Engineer: How does a binder grip an exposed strand where positively charged arginines sit beside hydrophobic side chains? That is the problem this HPr domain-containing protein poses for a nanobody.

Target: MEPLPSTMFVKQETVCRRIVVVNMENGLHLVPCSRIAQTASKFECAIQITKDDNTVDAKNIFDLMTLNAVNGASLTIQAKGDGAEQLVAALVNLFDTNFAEE

Starting nanobody: DVQLVESGGGLVQPGGSLRLSCAYSGSFTGDYLMDWYRQAPGKERELVAGILRRIGGSADSTNYADSVKGRFTISRDSAKNTVYLQMNSLKPEDTAVYYCNADVVRGGRGYEYWGQGTQVTVSS

The predicted pose of the binder on its target:
């Protein structure tokens, strides 16, 4: 008789999430989506963005485009793992500055 | 200025229940996200449960950590400016300081606020 697993030790991961708003006339078009994906790809942690009930991998530019996030849309950003707080802060800054090139 | 005040913590036996409250000041007229985090001594802060309210949306969106699914329920009462965390079937592993966290949309921007925390102790 093989022993059953008696416990599952779940390793706690750092989780960070914030709400952000799209403040651009053309919405979250290709350029902002590219910048999100490029920024997120600098980090090893997992990162997702949700609009309404649609959740996508924020490291995938094409998935980001599928959000169809227009001007005024509210999005939830959530990261899990090492660097989660720093990644979320970086993305919040992109949204808060409306993806300005400065 | 928004302030969050947690209450409802305390000492409870394993298997017991507690209801935490997060009372917020001000009027949340836009979208907002209310999360409960917890932190045990020597451990990293953990997201426990969250509730997202959308203007013009149908139902609130809720989420839970795997470790609390089926035992904890998050809800809100906007008339009382309060978000609740009902914690059932409590285990010693649930012992932590529980923090309320709010992200409030105002003027086209999200603003983050934290409460000071309430202690939950689950012990025989």
């Amino acid at each position: 008789m093989e022993p059953l697993p008696s416990t599952m030790f779940v390793k706690q991961e750092t989780v960070c999430r914030r709400i952000v708003v799209v403040n651009m006339e053309n919405g979250l078009h290709l350029v902002p989506c590219s910048r999100i994906a490029q920024t997120a790809s600098k980090f090893e942690c997992a990162i997702q963005i949700t609009k309404d009930d649609n959740t996508v991998d924020a490291k995938n530019i094409f998935d980001l485009m599928t959000l169809n996030a227009v001007n005024g849309a509210s999005l939830t950003i959530q990261a899990k793992g090492d660097g989660a707080e720093q990644l979320v802060a970086a993305l919040v800054n992109l949204f808060d500055t409306n993806f300005a090139e400065e | 200025d928004v302030q969050l005040v947690e209450s409802g913590g305390g000492l409870v036996q394993p298997g017991g229940s507690l209801r935490l409250s997060c009372a917020y000041s001000g009027s949340f007229t836009g979208d907002y996200l209310m999360d409960w985090y917890r932190q045990a001594p020597g451990k990293e802060r953990e997201l426990v449960a969250g509730i997202l309210r959308r203007i013009g949306g149908s139902a609130d969106s809720t989420n839970y950590a795997d470790s609390v699914k089926g035992r904890f329920t998050i809800s809100r009462d906007s008339a009382k400016n309060t978000v609740y965390l009902q914690m059932n079937s409590l285990k010693p592993e649930d012992t932590a300081v529980y923090y309320c966290n709010a992200d409030v949309v105002r003027g086209g921007r999200g603003y983050e606020y934290w409460g000071q925390g309430t202690q939950v102790t689950v012990s025989s």

Analyst: All structures and mutation effects here are computed predictions, not measurements. Numbering is sequential along each chain, with no antibody scheme.

At the start, binder D35 pairs with target R17, and binder D103 and E112 with target R18. Binder V105 covers target I19 and V21. Each step mutates the template, the best design so far.

Engineer: Does D31W+L52V+Y111Q impair predicted binding?

Analyst: Yes, severely. W31 gives up aspartate's hydrogen bond to target S74, while positions 52 and 111 remain marginal contacts. Binder V105 and R109 also lose their packing on target I19 and D96, suggesting that the disturbance spreads.

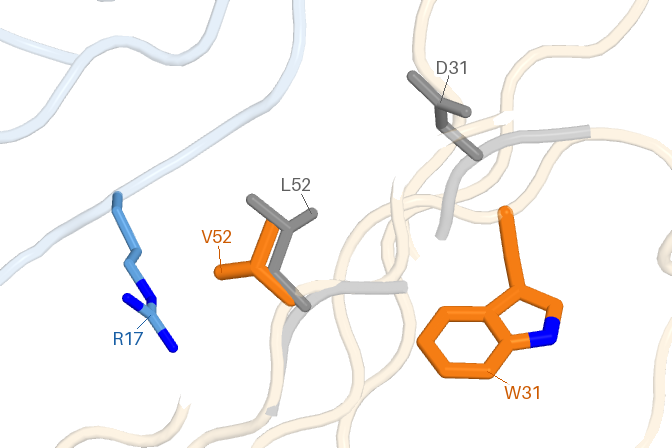
D31W and L52V near target R17, with the old binder overlaid on the new pose, old side chains gray, new ones orange and target residues blue. Dashes in these pictures mark polar contacts in a single prediction; the description keeps to bonds found in a majority of the models.

Engineer: In which direction does G50A+R54N+G110N push modelled binding?

Analyst: Sharply downward, with no reliable placement of the binder. R54 originally rests against target D52, and both glycines skim the target strand. Added side chains may crowd it.

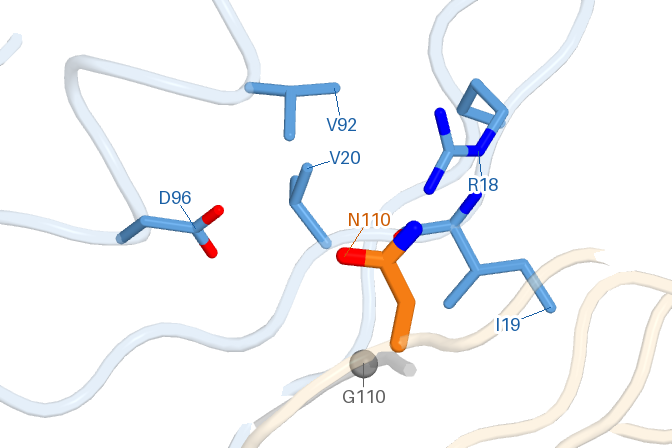
G110N beside target R18, I19 and V20.

Engineer: How does D31P+D35N+L52T alter recognition?

Analyst: Predicted recognition worsens greatly, leaving no trustworthy complex. The mutations remove the acids that bond to target S74 and R17, a plausible cost, though the three effects cannot be separated.

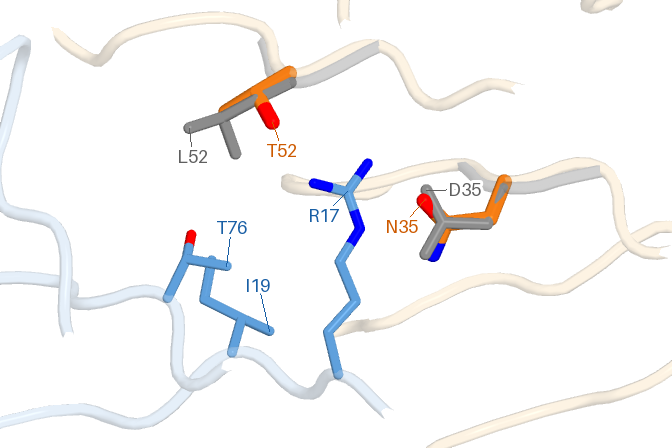
L52T and D35N overlaid on the template's pose near target R17, I19 and T76.

Engineer: Does L33Q+D103Y strengthen the expected hold?

Analyst: No, predicted binding gets much weaker, and the pose becomes uncertain. L33 originally leans on target R17, while D103 pairs with target R18 and bonds to the I19 backbone. Tyrosine may be too bulky there.

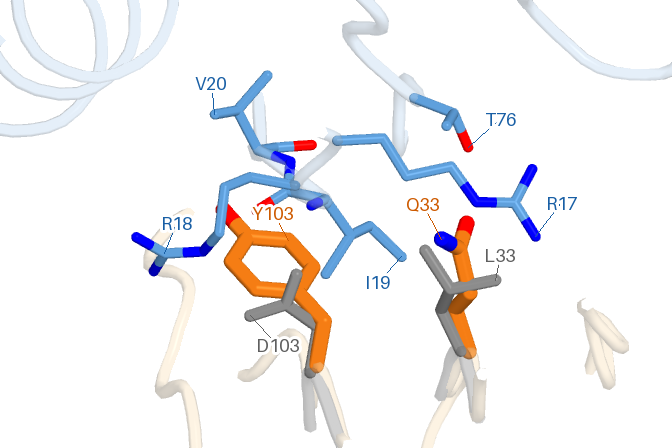
D103Y and L33Q overlaid on the template's pose near target R17, R18 and I19.

Engineer: Does G50W+V104W impair modelled binding?

Analyst: Yes, badly, and no dependable pose emerges. G50 lies close to target R17, where tryptophan may not fit. V104 has no consistent contact, so contacts cannot explain its part.

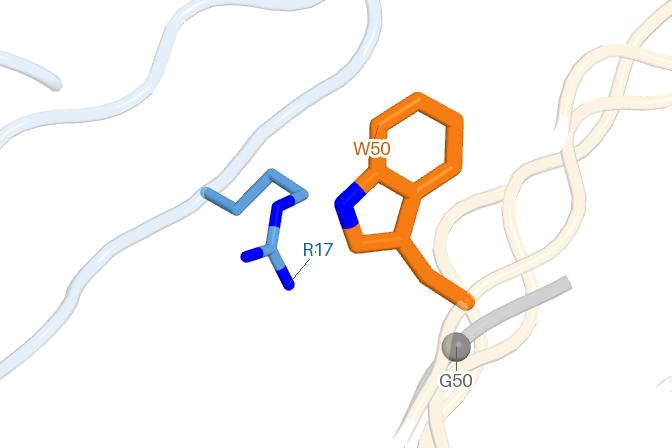
G50W beside target R17.

Engineer: Which way does G50Q+D103E+E112W push predicted binding?

Analyst: Far downward, without a clear docking position. Of the two acids paired with target R18, one lengthens and the other becomes a large aromatic. With glutamine added near target R17, crowding is plausible.

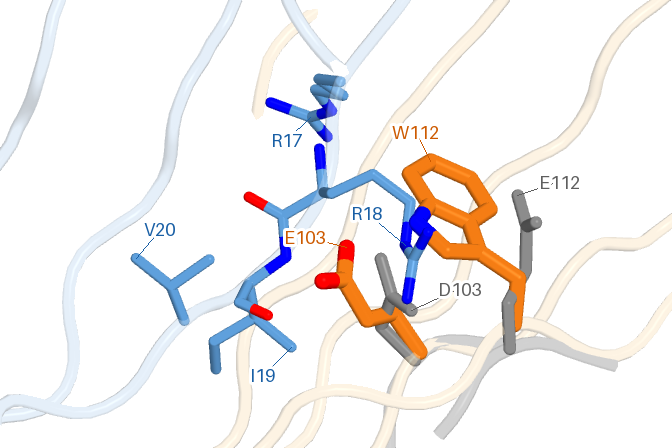
D103E and E112W overlaid on the template's pose near target R18 and I19.

Engineer: How does Y32S+L52T+G108R change recognition?

Analyst: Predicted recognition improves, and this becomes the template. R108 keeps glycine's backbone bond to target N23, packs against it, and adds hydrogen bonds to target N23 and N71. T52 bonds to target R17, whereas leucine only grazed I19 and T76. S32 now brushes target I19. Binder L33 gains packing, while N63 loses its bond to target R17. The new polar contacts probably help, but no mutation earns sole credit.

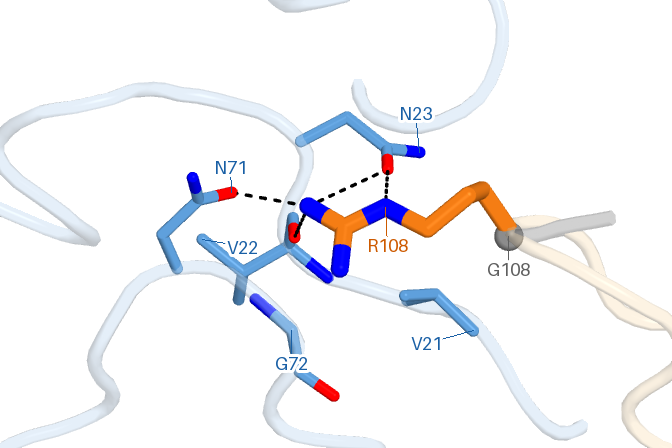
G108R beside target N23 and N71.

Engineer: Does I51L+V105I+G110S strengthen the modelled hold?

Analyst: No, predicted binding stays roughly where it was, so the template stands. L51's backbone now bonds to target R17, I105 extends valine's packing to target S74, and S110 bonds to the target I19 backbone. Lost bonds from binder E44 to target T14, and from R108's backbone to target N23, may offset those gains.

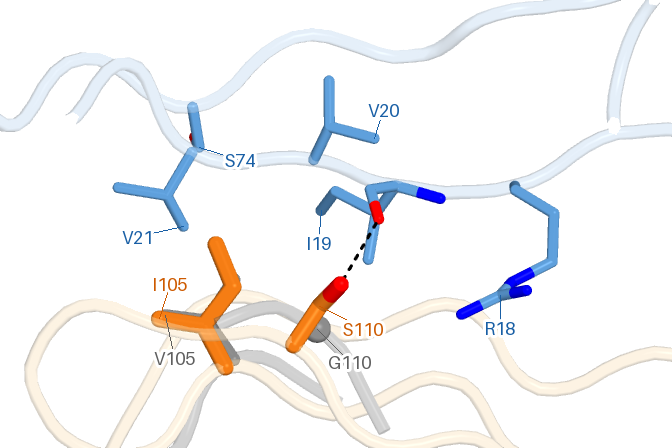
V105I and G110S near target I19, V21 and S74.

Engineer: Does R54D+D103T+R108F impair predicted binding?

Analyst: Yes, heavily. D54 loses arginine's salt bridge to target D53 and puts an acid beside an acidic loop. T103 still packs but loses the bridge to target R18 and the I19 backbone bond. F108 trades hydrogen bonds for packing on target V21, N23 and G72.

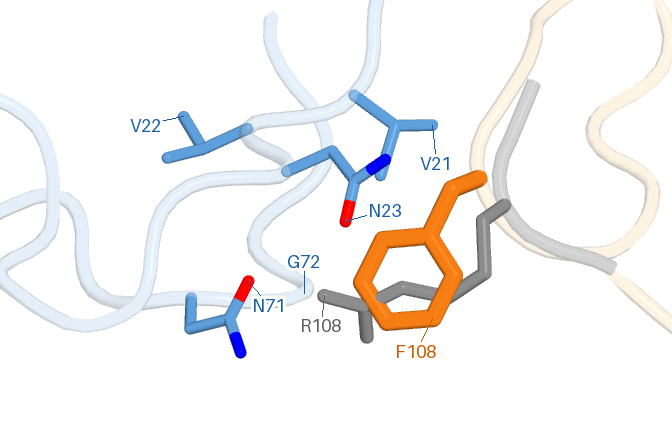
R108F beside target V21, N23 and G72.

Engineer: Where does D35E+R108V push expected binding?

Analyst: Steeply downward, with the complex unresolved. Valine cannot reproduce arginine's side-chain bonds to target N23 and N71. Glutamate keeps the charge that pairs with target R17, but its extra length may misplace it.

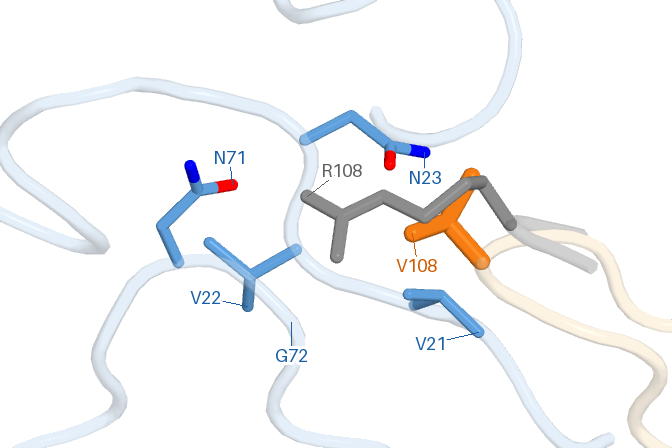
R108V overlaid on the template's pose near target N23 and N71.

Engineer: How does S32K+D103A+V105I affect recognition?

Analyst: Modelled recognition is far worse, with no credible pose. Alanine lacks aspartate's means of bonding to target R18 and the I19 backbone, and lysine adds positive charge near that basic strand. V105I is tolerated in an earlier combination, making it less suspect.

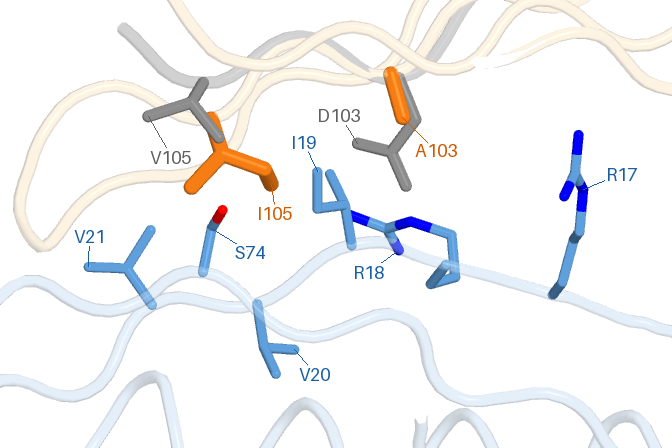
V105I and D103A overlaid on the template's pose near target R18, I19 and V21.

Engineer: Does D35N+S58K+D103H tighten the predicted grip?

Analyst: No, it weakens greatly, and placement is unreliable. The acids paired with target R17 and R18 both disappear. S58 only skims target D53, so lysine's contribution is unclear.

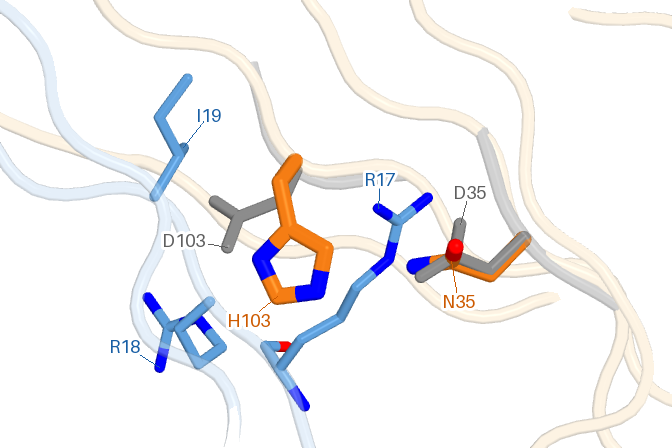
D103H and D35N overlaid on the template's pose near target R17, R18 and I19.

Engineer: Does D35G+E112D impair computed binding?

Analyst: Yes, drastically, leaving no convincing complex. Glycine removes the salt bridge to target R17, while aspartate shortens the acid reaching target R18. Either could contribute.

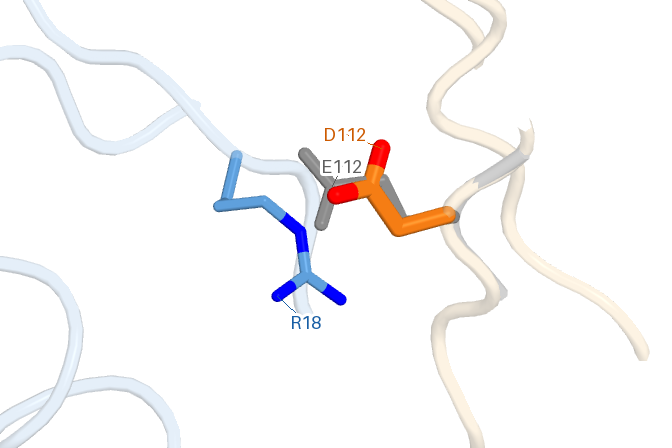
E112D overlaid on the template's pose near target R18.

Engineer: In which direction does D103S+E112Q move predicted binding?

Analyst: Upward, and both mutations join the template. Their salt bridges to target R18 vanish, yet S103 keeps the bond to the target I19 backbone and Q112 still lies against R18. Binder Y37 gains a bond to the target R17 backbone, and G110's backbone bonds to target R18, although V105 loses its packing on target I19. Neutral polar groups may let the binder settle better along the strand.

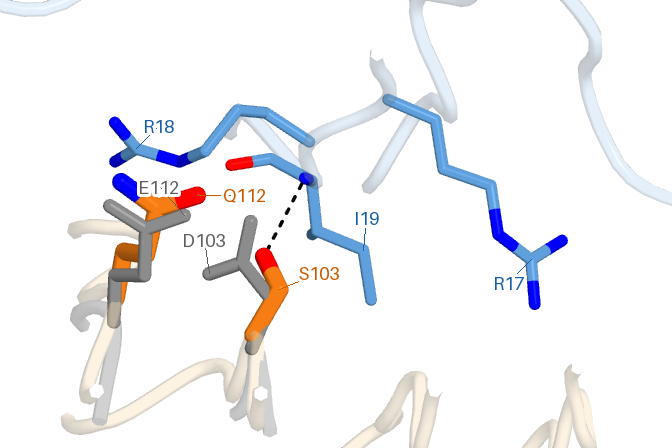
D103S and E112Q beside target R17, R18 and I19.

Engineer: How does S32M+L33R+D35F alter recognition?

Analyst: Predicted recognition worsens sharply, with no settled pose. Arginine replaces a leucine lying across target R17, R18 and I19, just as R17 loses its acidic partner. Charge repulsion is a likely contributor.

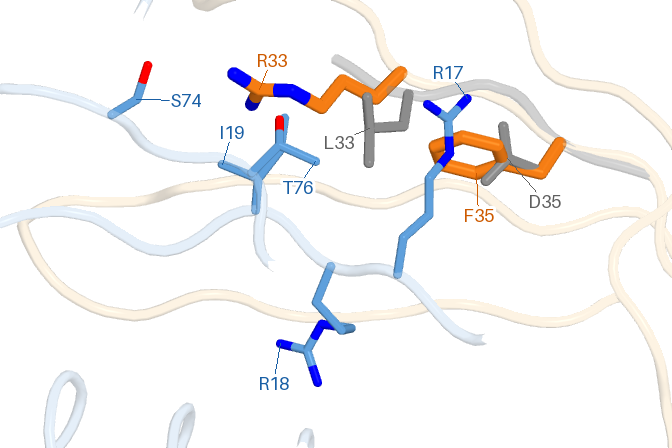
L33R and D35F overlaid on the template's pose near target R17, R18 and I19.

Engineer: Does L33S+R109Y strengthen the expected hold?

Analyst: No, modelled binding gets much weaker. S33 bonds to target R17 but retains only the I19 part of leucine's packing. Y109 loses arginine's salt bridge to target D96 and merely grazes the surface.

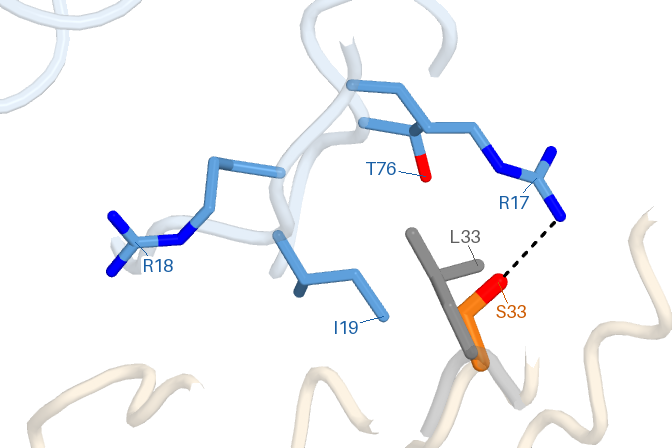
L33S beside target R17, R18 and I19.

Engineer: Does G56S+G57L+S103D impair predicted binding?

Analyst: No, it is left about the same, and the template stays. S56 and L57 engage target D52, which the glycines did not, and D103 restores the bridge to target R18. However, framework residues Y37, R45 and E46 lose polar contacts with target R17, E85 and Q12, perhaps cancelling the gains.

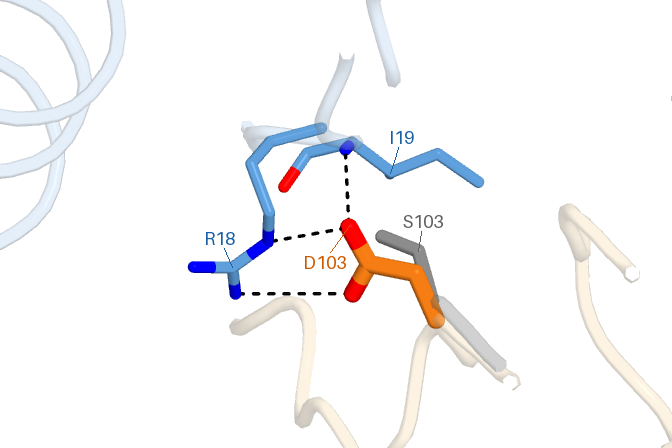
S103D beside target R18 and I19.

Engineer: Which way does I51Q+S103Y push modelled binding?

Analyst: Far downward. Y103 packs against target R18 and I19 but loses serine's bond to the I19 backbone, while position 51 stays marginal. Binder Y37, R45 and L47 lose contacts despite gains elsewhere, suggesting that the ring shifts the interface.

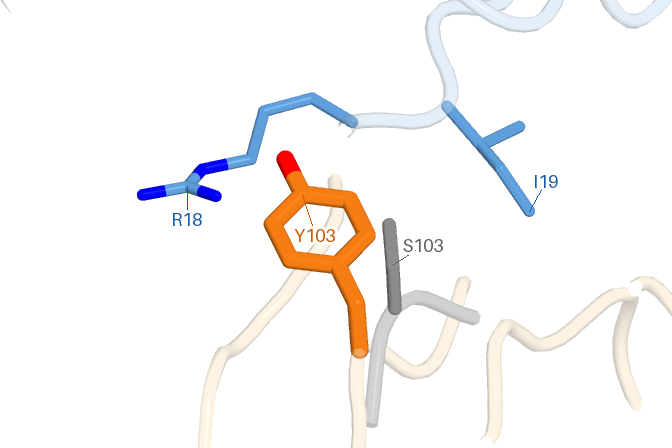
S103Y beside target R18 and I19.

Engineer: Which design comes out best overall?

Analyst: The predictions favor the one carrying Y32S+L52T+G108R and D103S+E112Q.

Final nanobody: DVQLVESGGGLVQPGGSLRLSCAYSGSFTGDSLMDWYRQAPGKERELVAGITRRIGGSADSTNYADSVKGRFTISRDSAKNTVYLQMNSLKPEDTAVYYCNASVVRGRRGYQYWGQGTQVTVSS

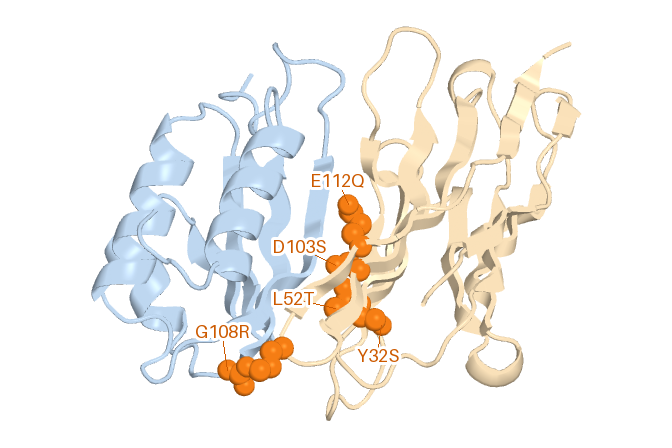
The final complex, with the target pale blue, the binder pale orange and side chains that differ from the start as orange spheres.

Engineer: What does this target want from a binder?

Analyst: The predictions favor different treatment for its two arginines. Target R17 takes an acid, binder D35, with hydrophobic L33 and the T52 hydroxyl alongside. Target R18 accepts neutral partners such as binder Q112. At binder position 103, serine or aspartate suits the strand, each bonding to the target I19 backbone.

Around that core, the favored design keeps hydrophobic V105 on target V21, R108 donating hydrogen bonds to target N23 and N71, R109 pairing with target D96, and R54 beside target D52. Framework residues Y37 and E44 through L47 extend the interface.

The predictions argue against replacing binder D35, making position 33 polar, enlarging G50 or putting bulk at 103. Those mutations always come with others, so these are recurring patterns rather than isolated effects.